Target, a LapB rubredoxin metal binding domain-containing protein from a Candidatus Rokubacteria bacterium: MPAGRSRTSRARRALAVALGRVFLELEMLDEAADQFEKVEVRAPGSAVVHALLGAVFERRGETREAFEEYRRALLLGHAFDWPFRCEACGAAAPMWQDRCAQCRRWNSLRAAGA

Starting antibody Fv: VH: EVQLQQSGAELVKPGASVKLSCKASGYTFTDHLMHWVKQRPGRGLEWIGRIFPLLDIVKYNLKFKSKATLTVDKPSSTAYMQLSSLTSEDSAVYYCARQVIGPELGLDYWGQGTTLTVSS VL: QAVVTQESALTTSPGETVTLTCRSSTGAVTLGHRVNWVQEKPRHLFTGLIGGTLNRFPGVPARFSGSLIGNKAALTITGAQTEDEAIYFCALWYNDRVVFGGGTKLTVL

Modelled complex:
Amino acid sequence: MPAGRSRTSRARRALAVALGRVFLELEMLDEAADQFEKVEVRAPGSAVVHALLGAVFERRGETREAFEEYRRALLLGHAFDWPFRCEACGAAAPMWQDRCAQCRRWNSLRAAGA
Amino acid sequence: EVQLQQSGAELVKPGASVKLSCKASGYTFTDHLMHWVKQRPGRGLEWIGRIFPLLDIVKYNLKFKSKATLTVDKPSSTAYMQLSSLTSEDSAVYYCARQVIGPELGLDYWGQGTTLTVSS
Amino acid sequence: QAVVTQESALTTSPGETVTLTCRSSTGAVTLGHRVNWVQEKPRHLFTGLIGGTLNRFPGVPARFSGSLIGNKAALTITGAQTEDEAIYFCALWYNDRVVFGGGTKLTVL
Repeated sequence: MPAGRSRTSRARRALAVALGRVFLELEMLDEAADQFEKVEVRAPGSAVVHALLGAVFERRGETREAFEEYRRALLLGHAFDWPFRCEACGAAAPMWQDRCAQCRRWNSLRAAGA
Repeated sequence: EVQLQQSGAELVKPGASVKLSCKASGYTFTDHLMHWVKQRPGRGLEWIGRIFPLLDIVKYNLKFKSKATLTVDKPSSTAYMQLSSLTSEDSAVYYCARQVIGPELGLDYWGQGTTLTVSS
Repeated sequence: QAVVTQESALTTSPGETVTLTCRSSTGAVTLGHRVNWVQEKPRHLFTGLIGGTLNRFPGVPARFSGSLIGNKAALTITGAQTEDEAIYFCALWYNDRVVFGGGTKLTVL
């Protein structure tokens, strides 16, 4: 039984990603998806793998499925964890601003966790 | 210069099998997918399938999945298509065509065609 | 199964601009269909012209261009020449499967 983080397991996942990317470049979309799905089973929290599956769906013209995979990649990459929150109303902002966009209070945005 | 040289015309009887060849030159055979296409007069072009020569990975049009078998011989840079259980519906001109690599995806070079006549 | 439709025949004159179209039964043609245009001249001489919807293959004359117009793919020949008289096929890629149109016979008079 292989250990979870063994060199063999990591090497196998890297090979599957590399092979899937070759298949994607050659427009062998079913074969690419098969490789990326193998990695997804073993590493379901990989933002990169979901982005690659999104690319497969996009090239297939399956826009809804591509959107869902890209959205999963963004969530797994914490793209929606905005660094600032309004101390008055709790609204999130992607960067500091002098005025909260939601409640319009001046100088209320603070870094997340403060 | 890229060339795809196909085998000569075939006259065969119904129920037989035939193996058509496509010899590639002027490029790295294993880098490019090879496609096969059927042309009947007045019926346009039908895609049969394609093969990735490096790994022997094939995709077929479902219509041809029981009819055609795609193979390659890497040392001779030759692609093959075997057609089985021939009927008059298999009488056609058959082409091999190379797939490009990269964003301009498509079939850039074509063989000269092999005419197959199935006649009783 | 998807059906790809082209004009059966078009006539033009030397120096004129002509546009051939290619339509999918499944809906609008998009960049995801990676449209391929091929030319057939007499004695089964097939030559690829355009791949990936927009891209001329090396050595193809600049008068040939690929585009999307409305819901269709298009091949435009700007300044048609007598040697452009041929049958033109489009091919649409559905996933990694290929479907050809019926072909357009272009006559240049």

The site was largely helical. It combined hydrophobic side chains (Leu19, Val22, Phe23, Leu26, Met28, Leu29) with acidic ones (Glu25, Glu27, Asp30, Glu31), alongside Arg59, Arg60 and Gly61. Numbering is sequential along each chain; antibody residues are marked VH or VL, and unmarked residues belong to the target.

All structures and binding effects here were model predictions, and experiments might show otherwise. Each mutant was compared with the parent, the best design up to that point.

## VL D96F

VL D96F was strongly disfavored by the calculation. VL Asp96, in CDR-L3, lay near the like charges of Asp30 and Glu31. Phenylalanine removed that apparent repulsion, yet the mutant had no reliable binding pose. A bulky ring may have suited this polar spot poorly.

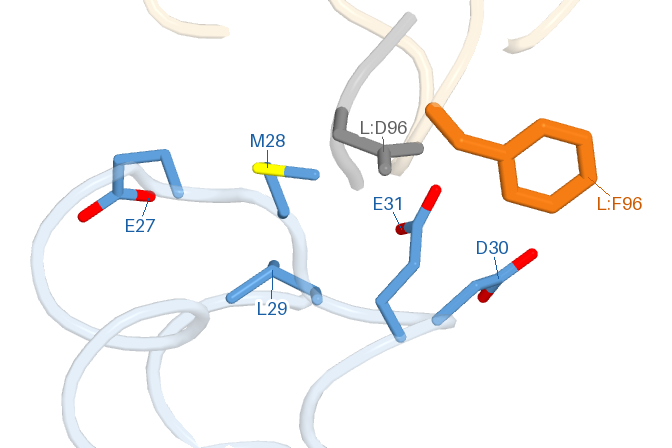
VL D96F near Asp30 and Glu31, with the old side chain gray, the new one orange and target residues blue. Throughout, dashed lines are the polar contacts of just the one model drawn; the discussion ignores those that don't recur across predictions.

## VH L33R and R50P

Together, VH L33R and R50P were predicted to impair binding severely. VH Leu33 had rested against Leu26 and Met28, while VH Arg50 touched Met28 and formed a salt bridge with Glu31. No convincing complex emerged. Charge on a hydrophobic patch, the lost bridge or proline's rigid backbone could each have contributed.

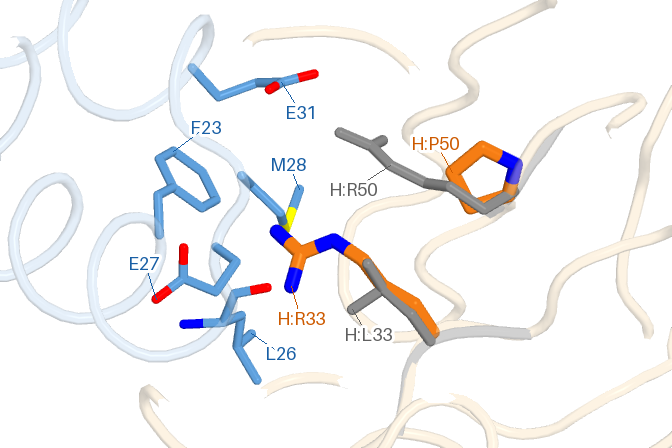
VH L33R and R50P on the parent's pose, near Leu26, Met28 and Glu31.

## VH L33V, R50N and F52W

This triple mutant, VH L33V, R50N and F52W, was predicted to bind far more weakly. All three original residues had contacted Met28, and VH Phe52 also met Phe23 and Leu26. Reshaping this cluster while removing the charge opposite Glu31 left the pose uncertain.

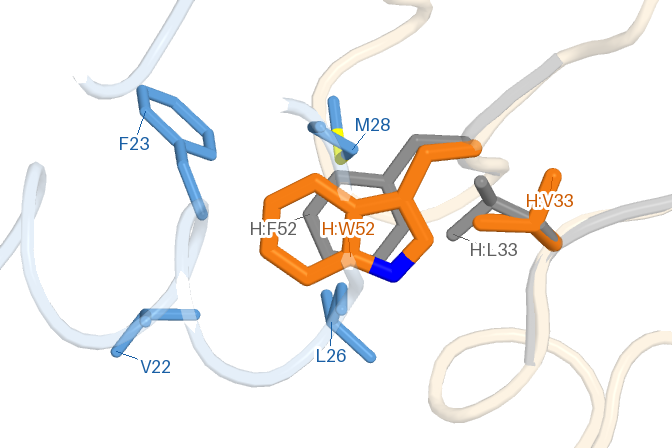
VH F52W and L33V on the parent's pose, near Phe23, Leu26 and Met28.

## VH F52N

The calculation heavily disfavored VH F52N, and the antibody could not be placed with confidence. A small polar amide probably could not replace the CDR-H2 ring that covered Phe23, Leu26 and Met28.

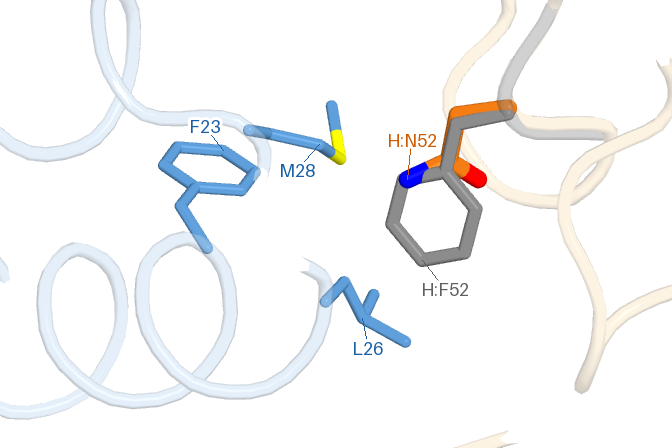
VH F52N on the parent's pose, facing Phe23, Leu26 and Met28.

## VL R34Y and N95W

Combining VL R34Y with N95W was predicted to weaken binding greatly. VL Arg34 had formed a salt bridge with Glu27 and a hydrogen bond to the Arg59 backbone; VL Asn95 had hydrogen-bonded to Asp30 and Arg60. The aromatic replacements yielded no dependable pose, perhaps because they disrupted this polar network.

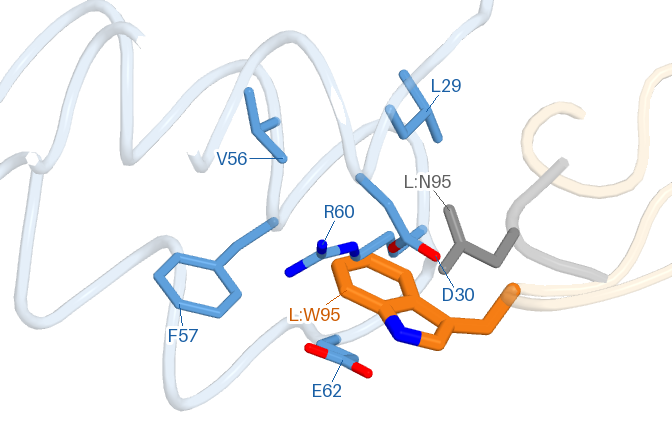
VL N95W on the parent's pose, near Leu29, Asp30 and Arg60.

## VH L33A and VL D96S

VH L33A with VL D96S was strongly disfavored by the calculation, leaving no settled pose. Alanine offered less surface to Leu26 and Met28, and serine removed the charge beside Asp30 and Glu31. Any relief of repulsion was evidently insufficient, although the two effects could not be separated.

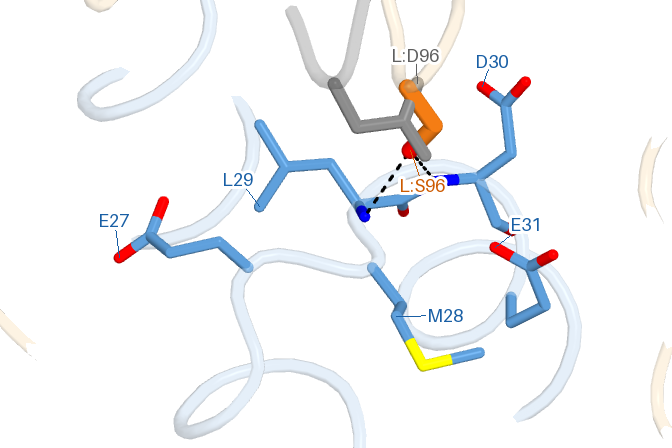
VL D96S beside Asp30 and Glu31.

## VH F52V and L105R, VL R34E

Much weaker binding was predicted for VH F52V and L105R with VL R34E. Valine shrank the hydrophobic contact, and glutamate put a like charge where VL Arg34 had paired with Glu27. Arginine in place of VH Leu105, which also touched Glu27, might have compensated, but no credible complex formed.

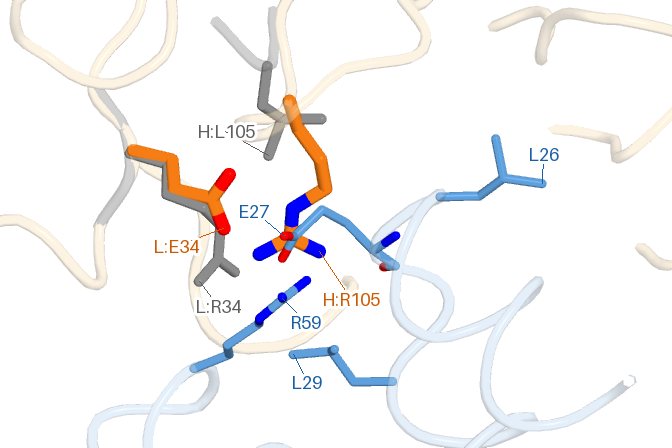
VL R34E and VH L105R on the parent's pose, near Glu27 and Arg59.

## VH K59Y and VL G32H

VH K59Y plus VL G32H was predicted to impair binding sharply. Tyrosine could not reproduce the salt bridge from VH Lys59 to Asp30, and histidine added bulk where VL Gly32 had only grazed Arg59. Either might explain why the pose became unreliable.

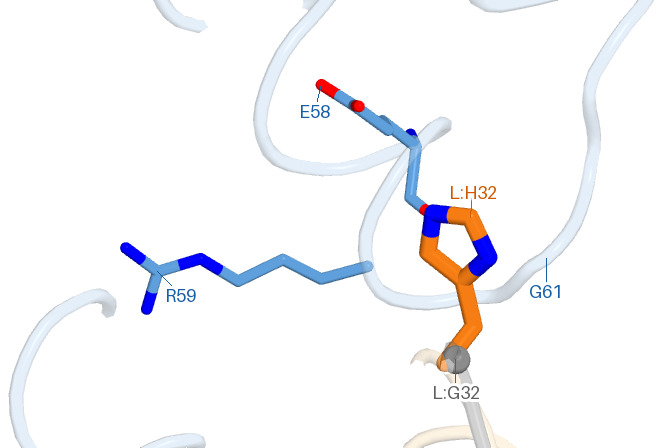
VL G32H on the parent's pose, near Glu58, Arg59 and Gly61.

## VH L55I and I57L

The mutant carrying VH L55I and I57L was predicted to bind more weakly. Both positions still touched Phe23, and VH Leu57 still reached Met28 and Glu31. Elsewhere, VL Asp96 gained packing against Met28 and Asp30, while VL Arg34 lost its packing against Glu27. These shifts did not clearly explain the decline, though side-chain branching may have mattered.

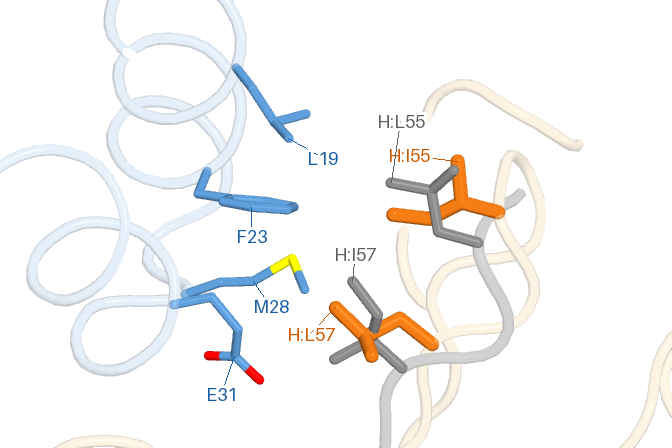
VH I57L and L55I near Phe23, Met28 and Glu31.

## VH I101S

VH I101S was predicted to improve binding. The CDR-H3 isoleucine had made no steady contact, whereas serine lay against Leu26 and hydrogen-bonded to its backbone. A small hydroxyl side chain apparently suited this approach to the helix, outweighing VL Arg34's loss of packing on Glu27 and of its bond to Arg59. This mutant became the parent.

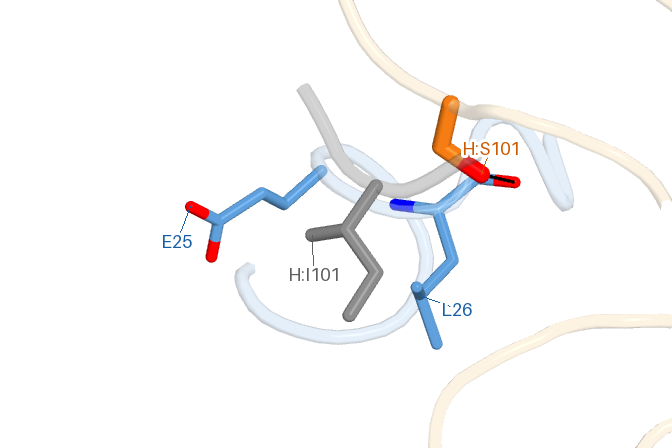
VH I101S beside Glu25 and Leu26.

## VH Q99H

Predicted binding was essentially unchanged by VH Q99H. Histidine kept the hydrogen bond that glutamine had made to the Leu26 backbone, plausibly an even exchange, while VL Arg34 came near the like charge of Arg59. The parent was retained.

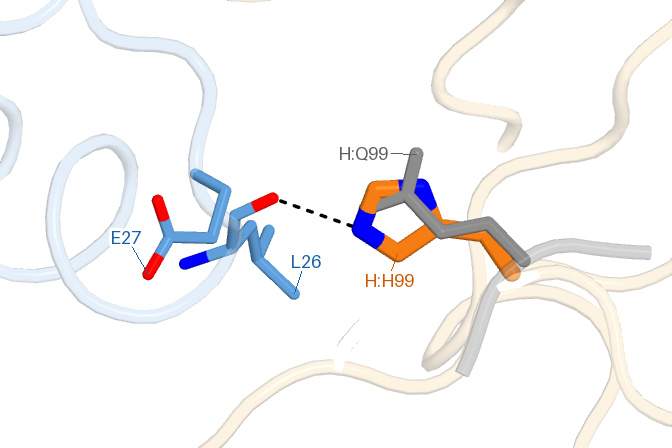
VH Q99H beside Leu26 and Glu27.

## VH P103K and L105A, VL L31T

The calculation favored VH P103K and L105A with VL L31T. VH Ala105 touched Glu27 as leucine had, and the other two positions made no steady contact before or after. VL Asp96 gained packing against Asp30, but the contacts gave no clear reason for the improvement. All three substitutions were carried forward.

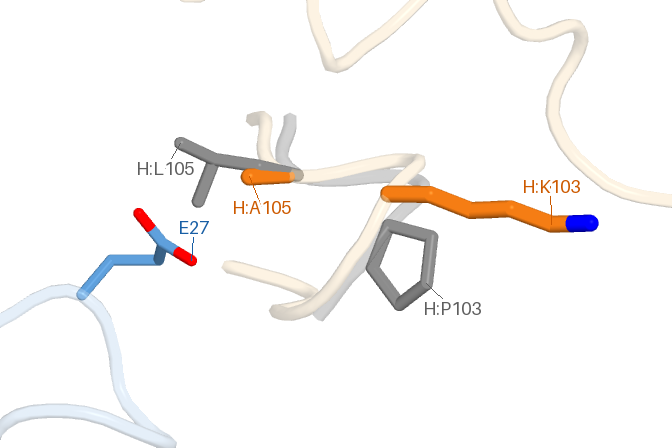
VH L105A and P103K, with Glu27 of the target.

## VH K59V, VL R34H and D96Y

VH K59V with VL R34H and D96Y was predicted to bind far more weakly, and no trustworthy pose remained. The substitutions removed the partners of Asp30 and Glu27 in their salt bridges. In this parent, VL Asp96 also packed against Met28, Leu29 and Asp30 and hydrogen-bonded to the backbone of the latter two, suggesting a useful role despite its charge.

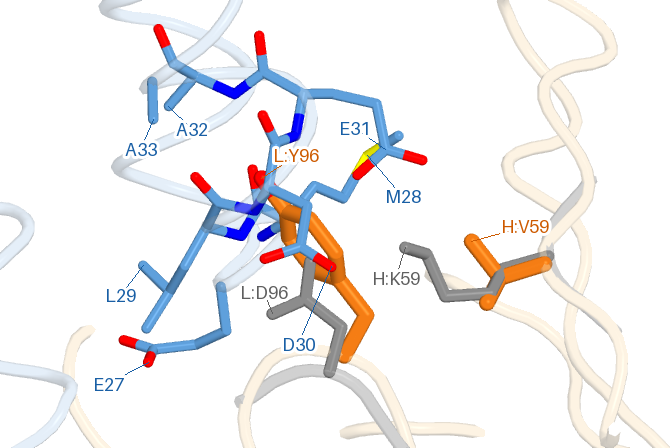
VL D96Y and VH K59V on the parent's pose, near Leu29, Asp30 and Glu31.

## VH Q99H and E104P

Paired with VH E104P, VH Q99H was predicted to improve binding. The bond from VH Gln99 to the Leu26 backbone gave way to histidine packing against and hydrogen-bonding to Glu27, and VH Ser101 gained contact with Glu25. VH position 104 made no steady contact as either residue. Because histidine alone had been neutral in an earlier parent, proline may have helped by shaping the loop or removing an acid near an acidic site. Both substitutions entered the parent.

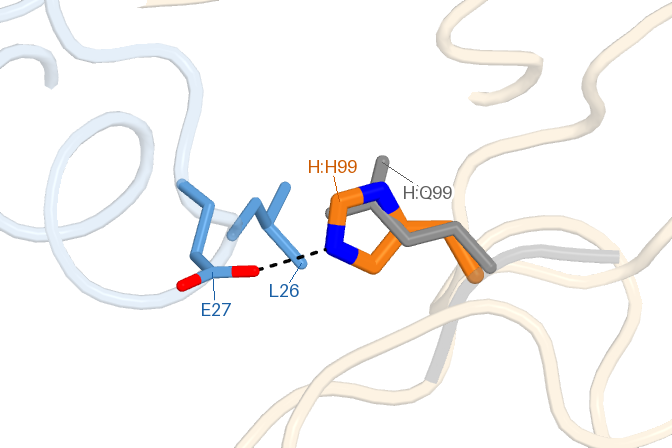
VH Q99H next to Leu26 and Glu27.

## VH F52M and G102F, VL G32M

VH F52M and G102F with VL G32M were disfavored by the calculation. VH Met52 kept Phe23, Leu26 and Met28 but missed Val22, which phenylalanine had by now reached. VH Phe102 lost glycine's marginal contact with Glu25, and VH Ser101 no longer packed there. VL Met32 settled against Arg60 and Gly61, apparently too little to compensate.

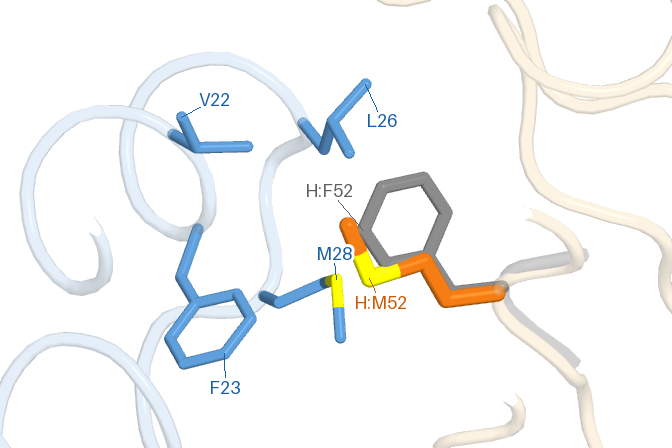
VH F52M facing Val22, Phe23, Leu26 and Met28.

## VH L55W, VL G32Y and D96P

A large loss of binding was predicted for VH L55W with VL G32Y and D96P. VH Trp55 extended from Phe23 to Leu19 and Val22, and VL Tyr32 hydrogen-bonded to Glu58 and packed against Arg59 and Gly61. However, VL Pro96 merely brushed Asp30, forfeiting aspartate's backbone hydrogen bonds, while VH Phe52 lost Val22 and Phe23 and VH Ser101 lost its packing on Glu25. The new peripheral contacts probably could not offset these losses.

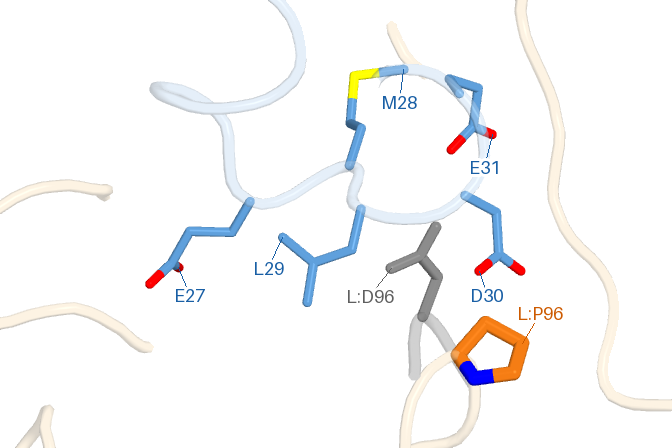
VL D96P near Met28, Leu29 and Asp30.

## VH F52V

On its own, VH F52V was predicted to impair binding drastically, with no well-defined pose. Valine was hydrophobic but presumably too short to span Val22, Phe23, Leu26 and Met28. As with asparagine, the result pointed to a need for a broad nonpolar surface here.

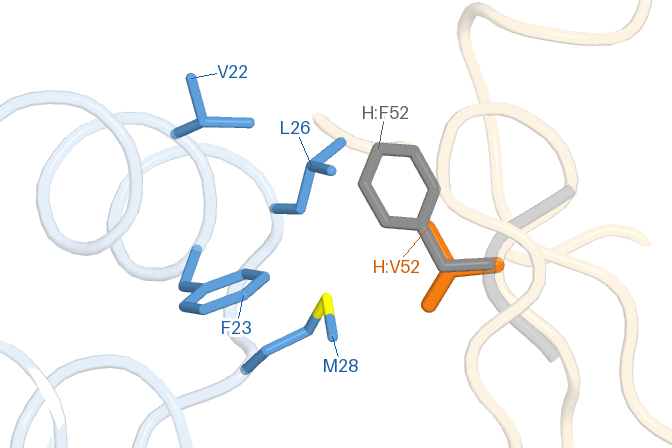
VH F52V on the parent's pose, facing Val22, Phe23, Leu26 and Met28.

## The final design

The best design carried VH Q99H, I101S, P103K, E104P and L105A with VL L31T. It was predicted to bind far more tightly than the start, with a confidently modelled interface.

Final sequence: VH: EVQLQQSGAELVKPGASVKLSCKASGYTFTDHLMHWVKQRPGRGLEWIGRIFPLLDIVKYNLKFKSKATLTVDKPSSTAYMQLSSLTSEDSAVYYCARHVSGKPAGLDYWGQGTTLTVSS VL: QAVVTQESALTTSPGETVTLTCRSSTGAVTTGHRVNWVQEKPRHLFTGLIGGTLNRFPGVPARFSGSLIGNKAALTITGAQTEDEAIYFCALWYNDRVVFGGGTKLTVL

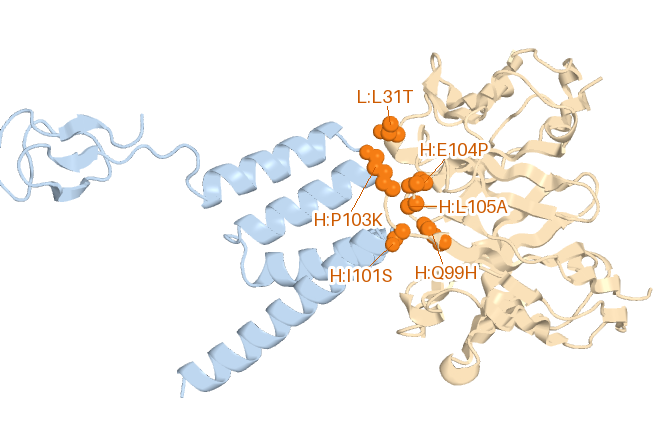
The final complex, with the target pale blue, the antibody pale orange and substituted side chains as orange spheres.

The predictions favored a hydrophobic cover for Val22, Phe23, Leu26 and Met28, centered on VH Phe52 and flanked by VH Leu33, Leu55 and Ile57. Around it, basic side chains met the target's acids: VH Arg50 with Glu31, VH Lys59 with Asp30 and VL Arg34 with Glu27, although these were only replaced alongside other residues. VL Asn95 lay against Arg60, and VL Asp96 bonded to the backbone of Leu29 and Asp30.

Room for predicted improvement lay mainly in CDR-H3, with a small hydroxyl at VH 101 beside Glu25 and Leu26 and, in the company of VH Pro104, a histidine at VH 99 facing Glu27. The calculations argued against shrinking VH Phe52, against combinations that removed salt bridges or enlarged VL Gly32, and against replacing VL Asp96 merely because it sat near like charges.